Designing an antibody Fv against a PqqD family chaperone

The starting design is an antibody Fv that meets its target, an HPr-rel-A system PqqD family peptide chaperone from Undibacterium, mainly through the heavy-chain loops. Nothing here comes from an assay: all structures and effects on binding are a model's predictions.

Target: MSHIIKKNPPLSPLWSLASPAQLCIRVWEDDETAVVYDARSGDTHLIEPLGLAILSLLRDEPHNIASINLQLTSLYAPEDHVSIFDLIPTVLRDMHDVGLIVEIPA

Starting design: VH: EVQLVESGGGLVQPGGSLRLSCAASGFNIAITRIHWVRQAPGKGLEWVASIYLFVDNTYYADSVKGRFTISADTSKNTAYLQMNSLRAEDTAVYYCAREVYSSGTWIIAYWGQGTLVTVSS VL: DIQMTQSPSSLSASVGDRVTITCRASQSTRNGAAWYQQKPGKAPKLLIYSDDYLQSGVPSRFSGSRSGTDFTLTISSLQPEDFATYYCQQRYSGRLTFGQGTKVEIK

Computed backbone of the complex, before any changes:
Amino acid sequence: MSHIIKKNPPLSPLWSLASPAQLCIRVWEDDETAVVYDARSGDTHLIEPLGLAILSLLRDEPHNIASINLQLTSLYAPEDHVSIFDLIPTVLRDMHDVGLIVEIPA
Amino acid sequence: EVQLVESGGGLVQPGGSLRLSCAASGFNIAITRIHWVRQAPGKGLEWVASIYLFVDNTYYADSVKGRFTISADTSKNTAYLQMNSLRAEDTAVYYCAREVYSSGTWIIAYWGQGTLVTVSS
Amino acid sequence: DIQMTQSPSSLSASVGDRVTITCRASQSTRNGAAWYQQKPGKAPKLLIYSDDYLQSGVPSRFSGSRSGTDFTLTISSLQPEDFATYYCQQRYSGRLTFGQGTKVEIK
Repeated sequence: MSHIIKKNPPLSPLWSLASPAQLCIRVWEDDETAVVYDARSGDTHLIEPLGLAILSLLRDEPHNIASINLQLTSLYAPEDHVSIFDLIPTVLRDMHDVGLIVEIPA
Repeated sequence: EVQLVESGGGLVQPGGSLRLSCAASGFNIAITRIHWVRQAPGKGLEWVASIYLFVDNTYYADSVKGRFTISADTSKNTAYLQMNSLRAEDTAVYYCAREVYSSGTWIIAYWGQGTLVTVSS
Repeated sequence: DIQMTQSPSSLSASVGDRVTITCRASQSTRNGAAWYQQKPGKAPKLLIYSDDYLQSGVPSRFSGSRSGTDFTLTISSLQPEDFATYYCQQRYSGRLTFGQGTKVEIK
């Protein structure tokens, strides 16, 4: 055996807004793209519609990736589901890397 | 099975008030845009108001600005249109509608059945 | 504000006819136009978005196009279920604008 079998698989992490009161979101006129100002760092981030949808969910409560996928099913047309759901992990990682969201224990 | 169900329409006198509700099921209103669009009897579609909850953006047609207020209660998954200082020209079927994101853009793909508001002496 | 001027306001056509409806925006915008079908007593139904993308479940006889500020809906071969009122719609600065509608009637 070249690997160790785990007794219990890890629970999927919950995602949460890093600092809801200090993130200021503005929709960029005519482009429907949002800009997030982070008062903690002074940084400004351009957020595409998929990222904005995820941030909107996380404003209400934490979600794991399965719950995010479920909530977004009716937001996107069925022909887009595969491509959008493939993007969600990347969008979460990118927002996490710039400090907009954090993982919390399930 | 996305559904939008409007309610609260009825007969009201000029200068009166009415609150319309748009109860959503099958989706979370916090992640989309909700619109009110009205249609006077025998007339075309007229946009009334929109709400984009995450960013607290609301938009109003000039004909209703200052008299109507769009709002939502995400805990009830319901949007509202508060209509004050009603006029005869506000008589219409009021639809609520929601957007879906498709192929890189937002589209207004889901509509409720409408609720009739009649403003008459 | 954008004005959407739709023409014709009505037309009569026979089953099998090619029907063309046009809509002109009062100013240029980067947003695409949408087209809706509405039958009496029913809510509008989305047909076309982003000028020429066909909504899921809409028959391929419907098509859209854009030239500058002019937008066109075409029905290549009119069917009995296509007798309805059609609306163009544009978005600008968070505001929506509908054309006044085109009623397509059976001849």

Binder residues carry H: (heavy) or L: (light), target residues have no prefix, and numbering is sequential along each chain. In CDR-H2, H:Tyr52, H:Phe54 and H:Val55 cover a hydrophobic patch around Ile25, Val27 and Leu52. In CDR-H1, H:Ile31 rests against Ser56, Leu57 and Leu75, while CDR-H3 follows the stretch from Ser74 to Asp80.

1. Q: L:Asn31 grazes Asp30, and L:Ser93 grazes Glu29. What does L:Asn31Arg/L:Ser93Asp do? A: Expected binding is about unchanged, so the start remains the current lead. The arginine forms salt bridges with Asp30 and Glu32. The aspartate gains a backbone hydrogen bond to Asp30 but puts like charges together, possibly cancelling the benefit.

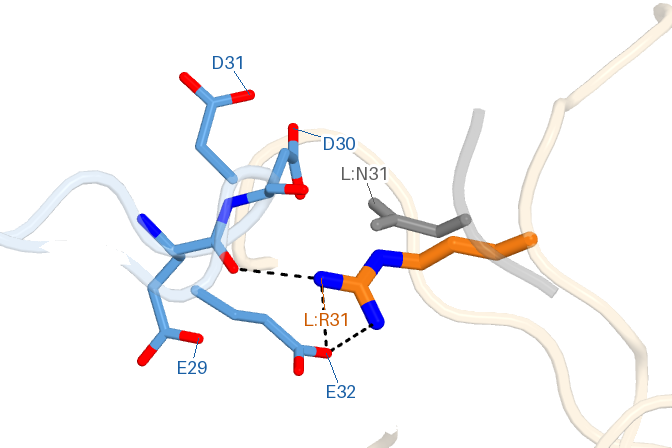
L:Asn31Arg beside Glu29 to Glu32, with the old side chain gray, the new one orange and target residues blue. Only one of the repeated predictions is pictured each time, with dashes for its possible hydrogen bonds; the discussion ignores those that don't recur across predictions.

2. Q: H:Phe54 nestles among Ile25, Leu52, Leu55, Ser56 and Arg59, and H:Arg98 hydrogen-bonds to the Ser74 backbone. What about H:Phe54Leu/H:Arg98Glu? A: This is expected to be a weaker binder. It cannot be placed reliably on the target, so contacts offer no explanation.

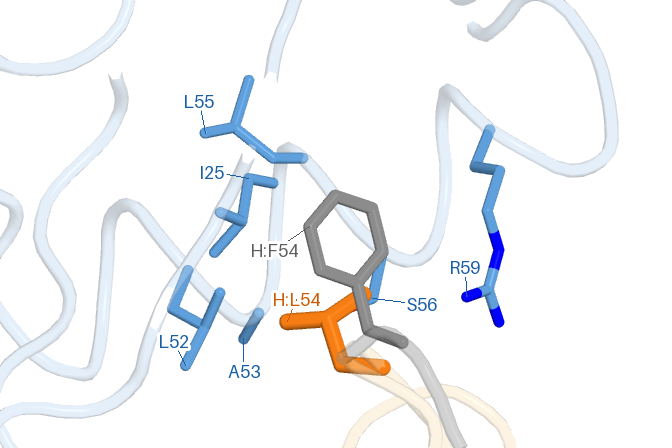
H:Phe54Leu, overlaid on the earlier design's pose, near Ile25, Leu52 and Leu55.

3. Q: H:Val100 lies against Leu75, Tyr76 and Ala77. How does H:Val100Arg fare? A: It is expected to be a far stronger binder and becomes the current lead. Arginine keeps those partners, while H:Thr32 reaches Leu75 and H:Arg98 engages Ser74 more fully. With no new salt bridge, the gain may come from better seating of the loops.

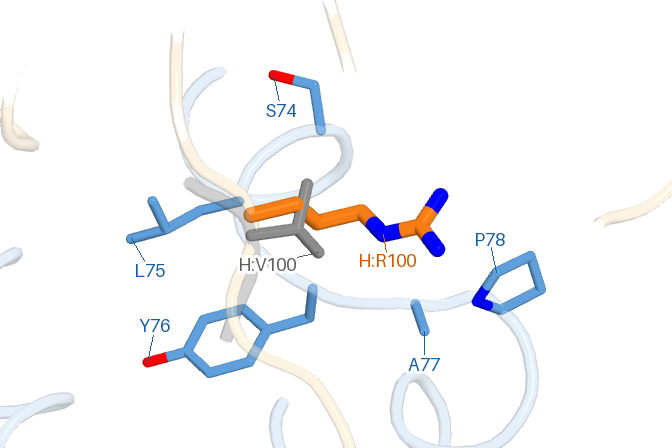
H:Val100Arg alongside Leu75, Tyr76 and Ala77.

4. Q: H:Arg98 holds Ser74, while H:Tyr101 touches Tyr76, hydrogen-bonds to Glu32 and pairs backbones with Leu75 and Ala77. What follows from H:Arg98Pro/H:Tyr101Phe? A: A weaker binder is expected. Proline releases Ser74, and phenylalanine meets Pro49 but lacks the bonds to Glu32 and Ala77. Either mutation could be responsible.

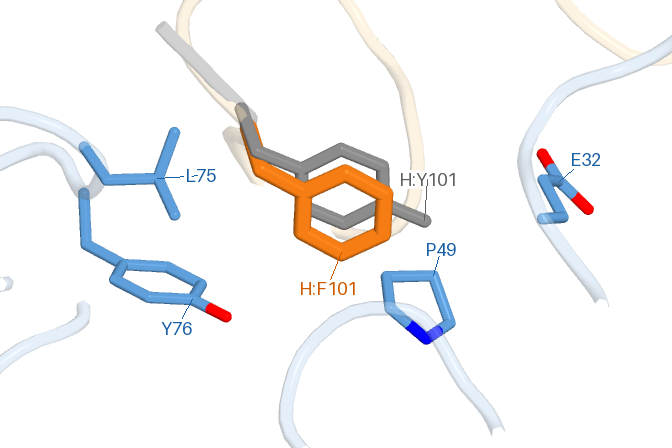
H:Tyr101Phe with Glu32, Pro49 and Tyr76.

5. Q: H:Trp106 touches Leu75 and hydrogen-bonds to the Asp31 backbone. What happens with H:Trp106Asp? A: The variant is expected to be a far weaker binder. Aspartate finds no lasting partner, and H:Tyr101 loses its Glu32 bond. Beyond removing the ring, this adds negative charge near the acidic run from Glu29 to Glu32, which probably repels it.

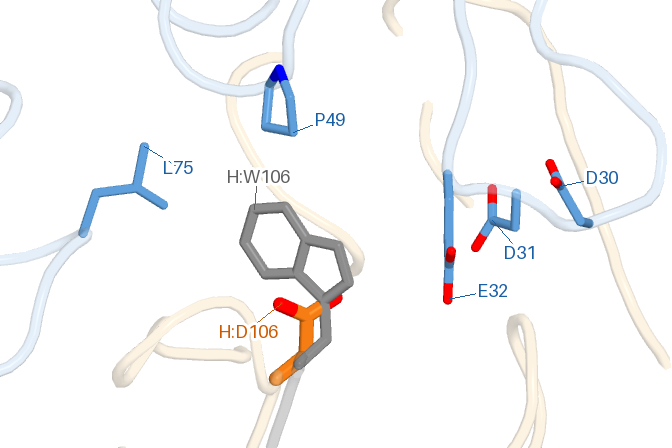
H:Trp106Asp near Asp31, Glu32 and Leu75.

6. Q: With H:Phe54 in the hydrophobic patch and H:Arg98 on Ser74, what does H:Phe54Tyr/H:Arg98Ala bring? A: The prediction is a much weaker binder. Tyrosine lies on Val27 and Leu52, giving up Ile25 and Leu55, and alanine lets go of Ser74. The hydroxyl may be awkward to bury, though its effect is not isolated.

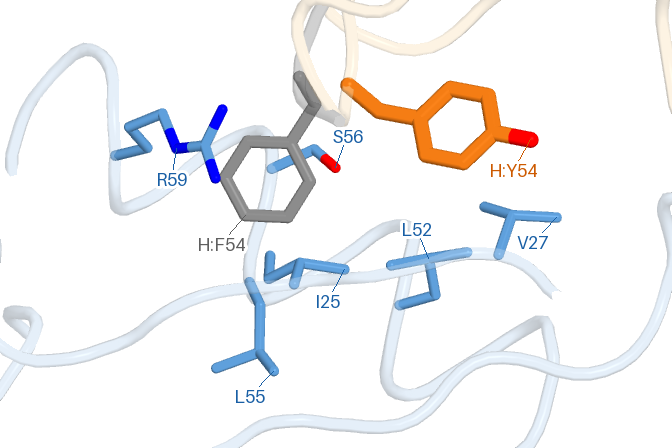
H:Phe54Tyr among Ile25, Val27, Leu52 and Leu55.

7. Q: H:Arg100 spans Leu75 to Ala77, whereas L:Tyr92 has no regular partner. What of H:Arg100Gly/L:Tyr92Arg? A: This pair is expected to give a weaker binder. Glycine only brushes Leu75, and L:Arg92 stays unengaged. Lost packing and a more flexible CDR-H3 are plausible causes.

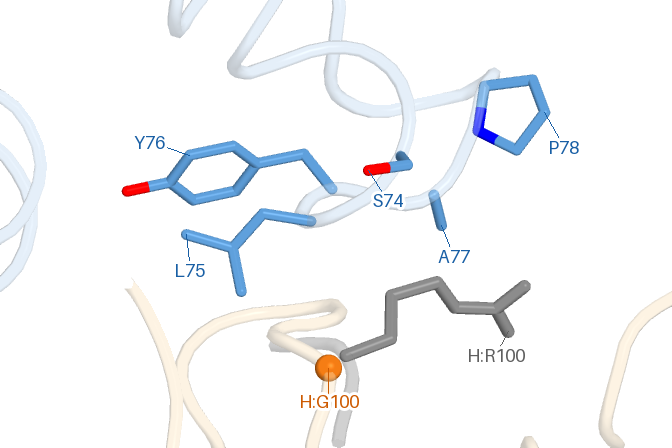
H:Arg100Gly alongside Ser74 to Pro78.

8. Q: H:Arg33 forms a salt bridge with Asp31, and H:Phe54 fills its patch. Where does H:Arg33Gln/H:Phe54Gln take us? A: To a far weaker binder, by prediction. The bridge disappears, and H:Gln54 contacts Leu52, Ser56 and Arg59 but not Ile25 or Leu55. A neutral amide probably substitutes poorly for both a charge and a nonpolar ring.

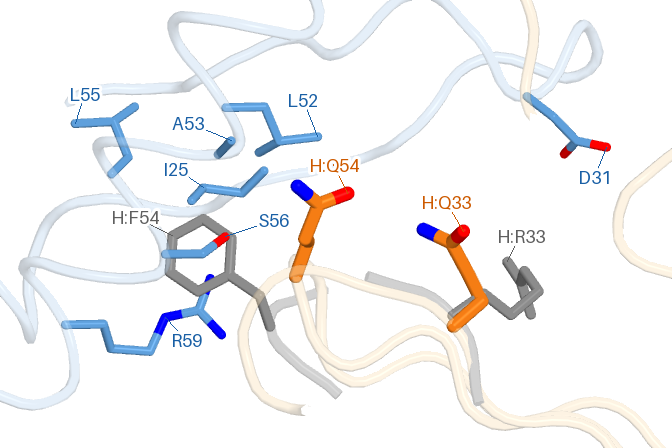
H:Arg33Gln/H:Phe54Gln with Ile25, Asp31, Leu52 and Arg59.

9. Q: H:Glu99 sits near the similarly charged Asp31. What does H:Glu99Leu do? A: Predicted binding is about level, and the current lead stays. Leucine removes the repulsion and skims Leu75, but H:Tyr101 loses Glu32, and L:Arg91 switches its salt bridge from Asp31 to Glu32. These shifts may balance out.

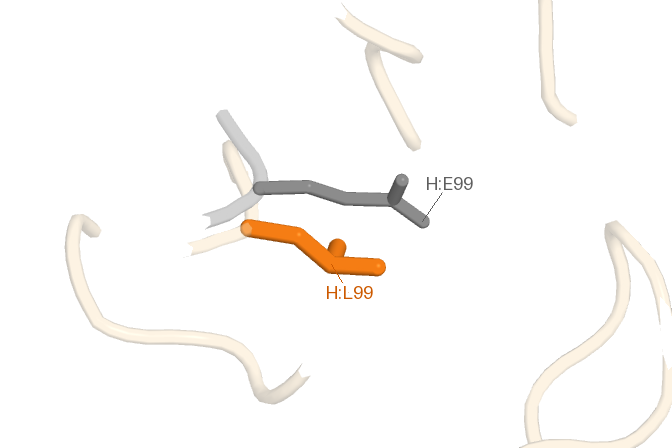
H:Glu99Leu, with no target residue close enough to draw.

10. Q: The H:Tyr101 ring touches Glu32 and Tyr76, and framework residue L:Tyr49 contacts Ala77 and Glu79. How does H:Tyr101Gln/L:Tyr49Ala compare? A: It is expected to be a comparable binder and is not kept. Alanine loses its partners and glutamine loses Glu32, but Tyr76 packing and both backbone bonds, to Leu75 and Ala77, survive. Those may matter more than the ring.

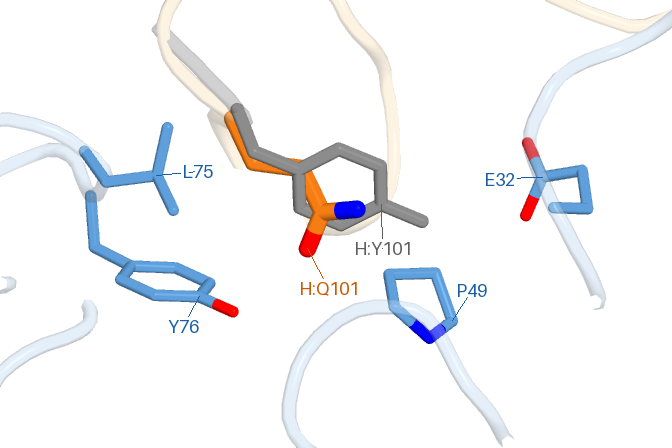
H:Tyr101Gln with Glu32, Leu75 and Tyr76.

11. Q: H:Ile31 now leans on Leu57, and H:Arg98 still holds Ser74. What comes of H:Ile31Met/H:Arg98Thr? A: A much weaker binder is expected. Methionine adds Gln71, Leu72 and Leu75, yet threonine abandons Ser74. Every step replacing H:Arg98 has fared worse, which makes that loss the likelier cause, although it never occurs alone.

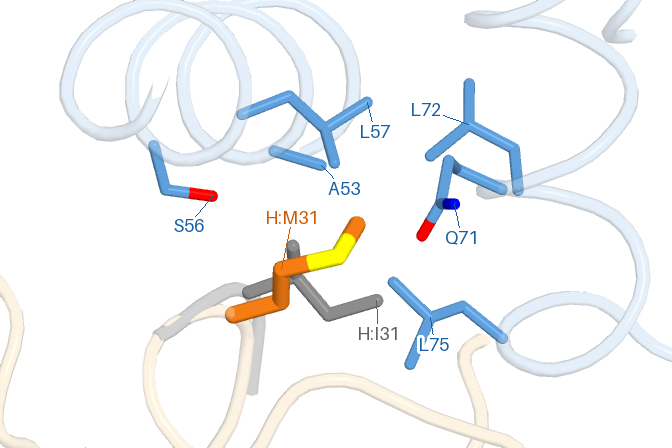
H:Ile31Met among Leu57, Gln71, Leu72 and Leu75.

12. Q: H:Asn28 hydrogen-bonds to Asp60, and H:Trp106 contacts Asp31 and Leu75. What about H:Asn28Pro/H:Trp106Leu? A: This is expected to be a stronger binder, and both mutations enter the current lead. Proline settles against Leu57 and Gln71, leucine just grazes Asp30 and Asp31, and H:Tyr101 picks up packing against Leu75. Proline may also stiffen CDR-H1. The tryptophan appears dispensable here, supporting charge as a problem in step 5.

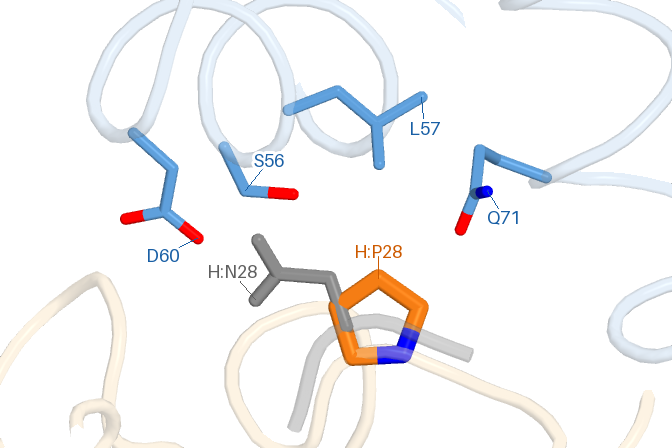
H:Asn28Pro near Leu57, Asp60 and Gln71.

13. Q: H:Ser102 lightly touches Ala77 and Asp80, and L:Arg91 forms a salt bridge with Asp31. What does H:Ser102Thr/L:Arg91Trp yield? A: The expectation is a far weaker binder. Threonine remains peripheral, while tryptophan lies against Asp31 without pairing charges. The bridge from L:Arg30 to Glu32 also goes, so reduced attraction to the acidic run is a likely cause.

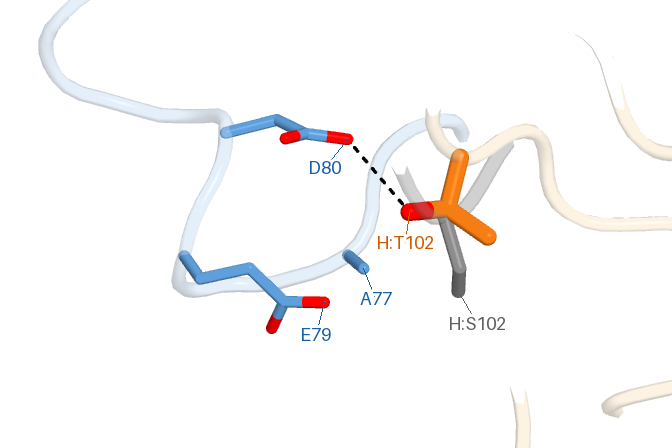
H:Ser102Thr beside Ala77, Glu79 and Asp80.

14. Q: L:Ser93 hydrogen-bonds to the Glu29 backbone, and L:Gly94 skims Glu29 and Asp31. How does L:Ser93Tyr/L:Gly94His fare? A: Neither a stronger nor a weaker binder is expected, so the current lead stands. Tyrosine rests on Asp30 instead, and histidine stays marginal. This edge seems to tolerate bulk without rewarding it.

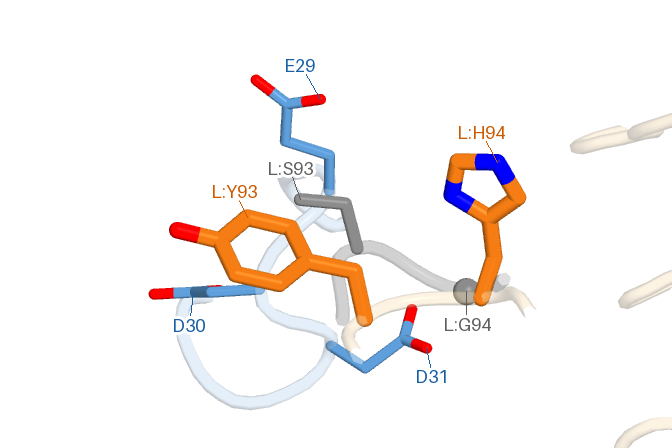
L:Ser93Tyr/L:Gly94His beside Glu29, Asp30 and Asp31.

15. Q: H:Tyr52 covers Val27 and Leu52, and H:Tyr101 lies against Pro49, Leu75 and Tyr76. What happens with H:Tyr52Leu/H:Tyr101Asp? A: The result is expected to be a weaker binder. Leucine scarcely reaches Val27. Aspartate keeps Tyr76 and both backbone bonds, as glutamine did, but brings negative charge near Asp80. Repulsion and lost packing may both contribute.

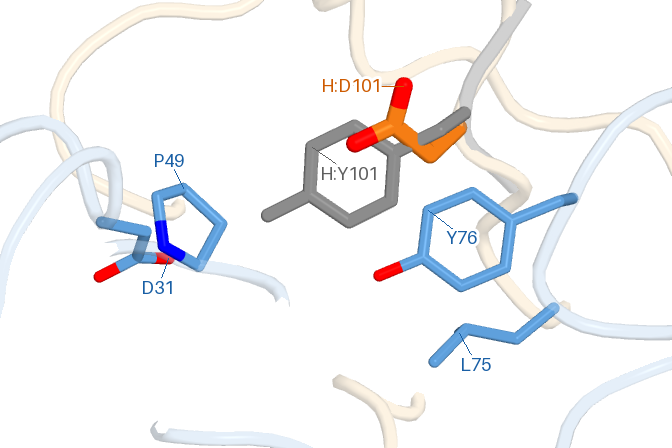
H:Tyr101Asp with Pro49, Leu75 and Tyr76.

16. Q: H:Ile29 makes no persistent target contact, and H:Ala30 brushes Ser56. What does H:Ile29Leu/H:Ala30Ser do? A: A stronger binder is expected, and it becomes the current lead. Leucine stays off the target, while the serine hydrogen-bonds to Asp60. H:Arg33 moves its salt bridge from Asp31 to Glu29, H:Asn57 bonds to the Val27 backbone, and H:Tyr59 meets Glu29. The new serine bond and a broader resettling may both help.

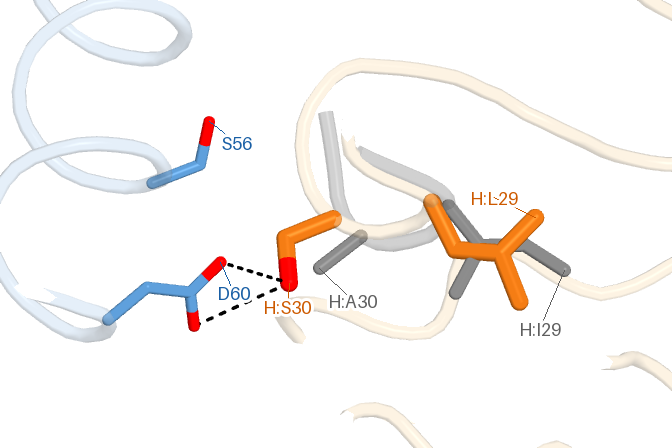
H:Ile29Leu/H:Ala30Ser near Ser56 and Asp60.

The best design overall carries H:Asn28Pro/H:Ile29Leu/H:Ala30Ser/H:Val100Arg/H:Trp106Leu. It is expected to be a far stronger binder than the start, and its interface is predicted with confidence.

Final design: VH: EVQLVESGGGLVQPGGSLRLSCAASGFPLSITRIHWVRQAPGKGLEWVASIYLFVDNTYYADSVKGRFTISADTSKNTAYLQMNSLRAEDTAVYYCARERYSSGTLIIAYWGQGTLVTVSS VL: DIQMTQSPSSLSASVGDRVTITCRASQSTRNGAAWYQQKPGKAPKLLIYSDDYLQSGVPSRFSGSRSGTDFTLTISSLQPEDFATYYCQQRYSGRLTFGQGTKVEIK

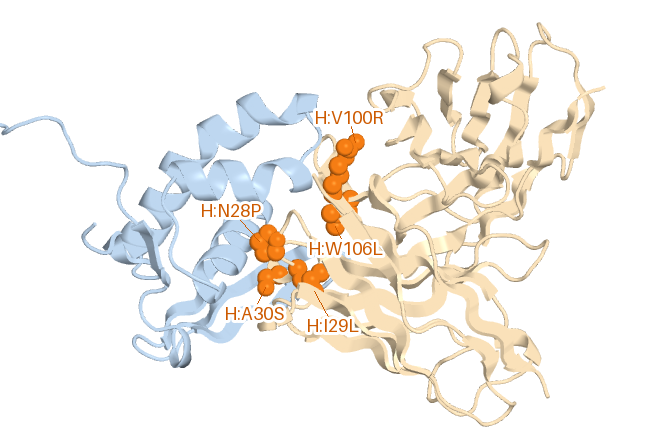
The final complex, with the target pale blue, the binder pale orange and side chains that differ from the start as orange spheres.

What, then, does this target want? Along Ser74 to Ala77, the predictions favor H:Arg98 for hydrogen bonding, the long side chain of H:Arg100 (the only gain traced to a single mutation), and an uncharged residue at H:101 that preserves both backbone bonds. On the hydrophobic patch they favor aromatic H:Tyr52 and H:Phe54, although both are changed only in paired mutations. In CDR-H1, they favor compact, nonpolar H:Pro28 against Leu57 and a small hydrogen-bond donor, H:Ser30, at Asp60. The acidic run from Glu29 to Glu32 suits positive H:Arg33 and L:Arg91.

The predictions argue against giving up those arginines, against polar replacements for H:Phe54, and against aspartate at H:101 or H:106, where acidic target residues are close by.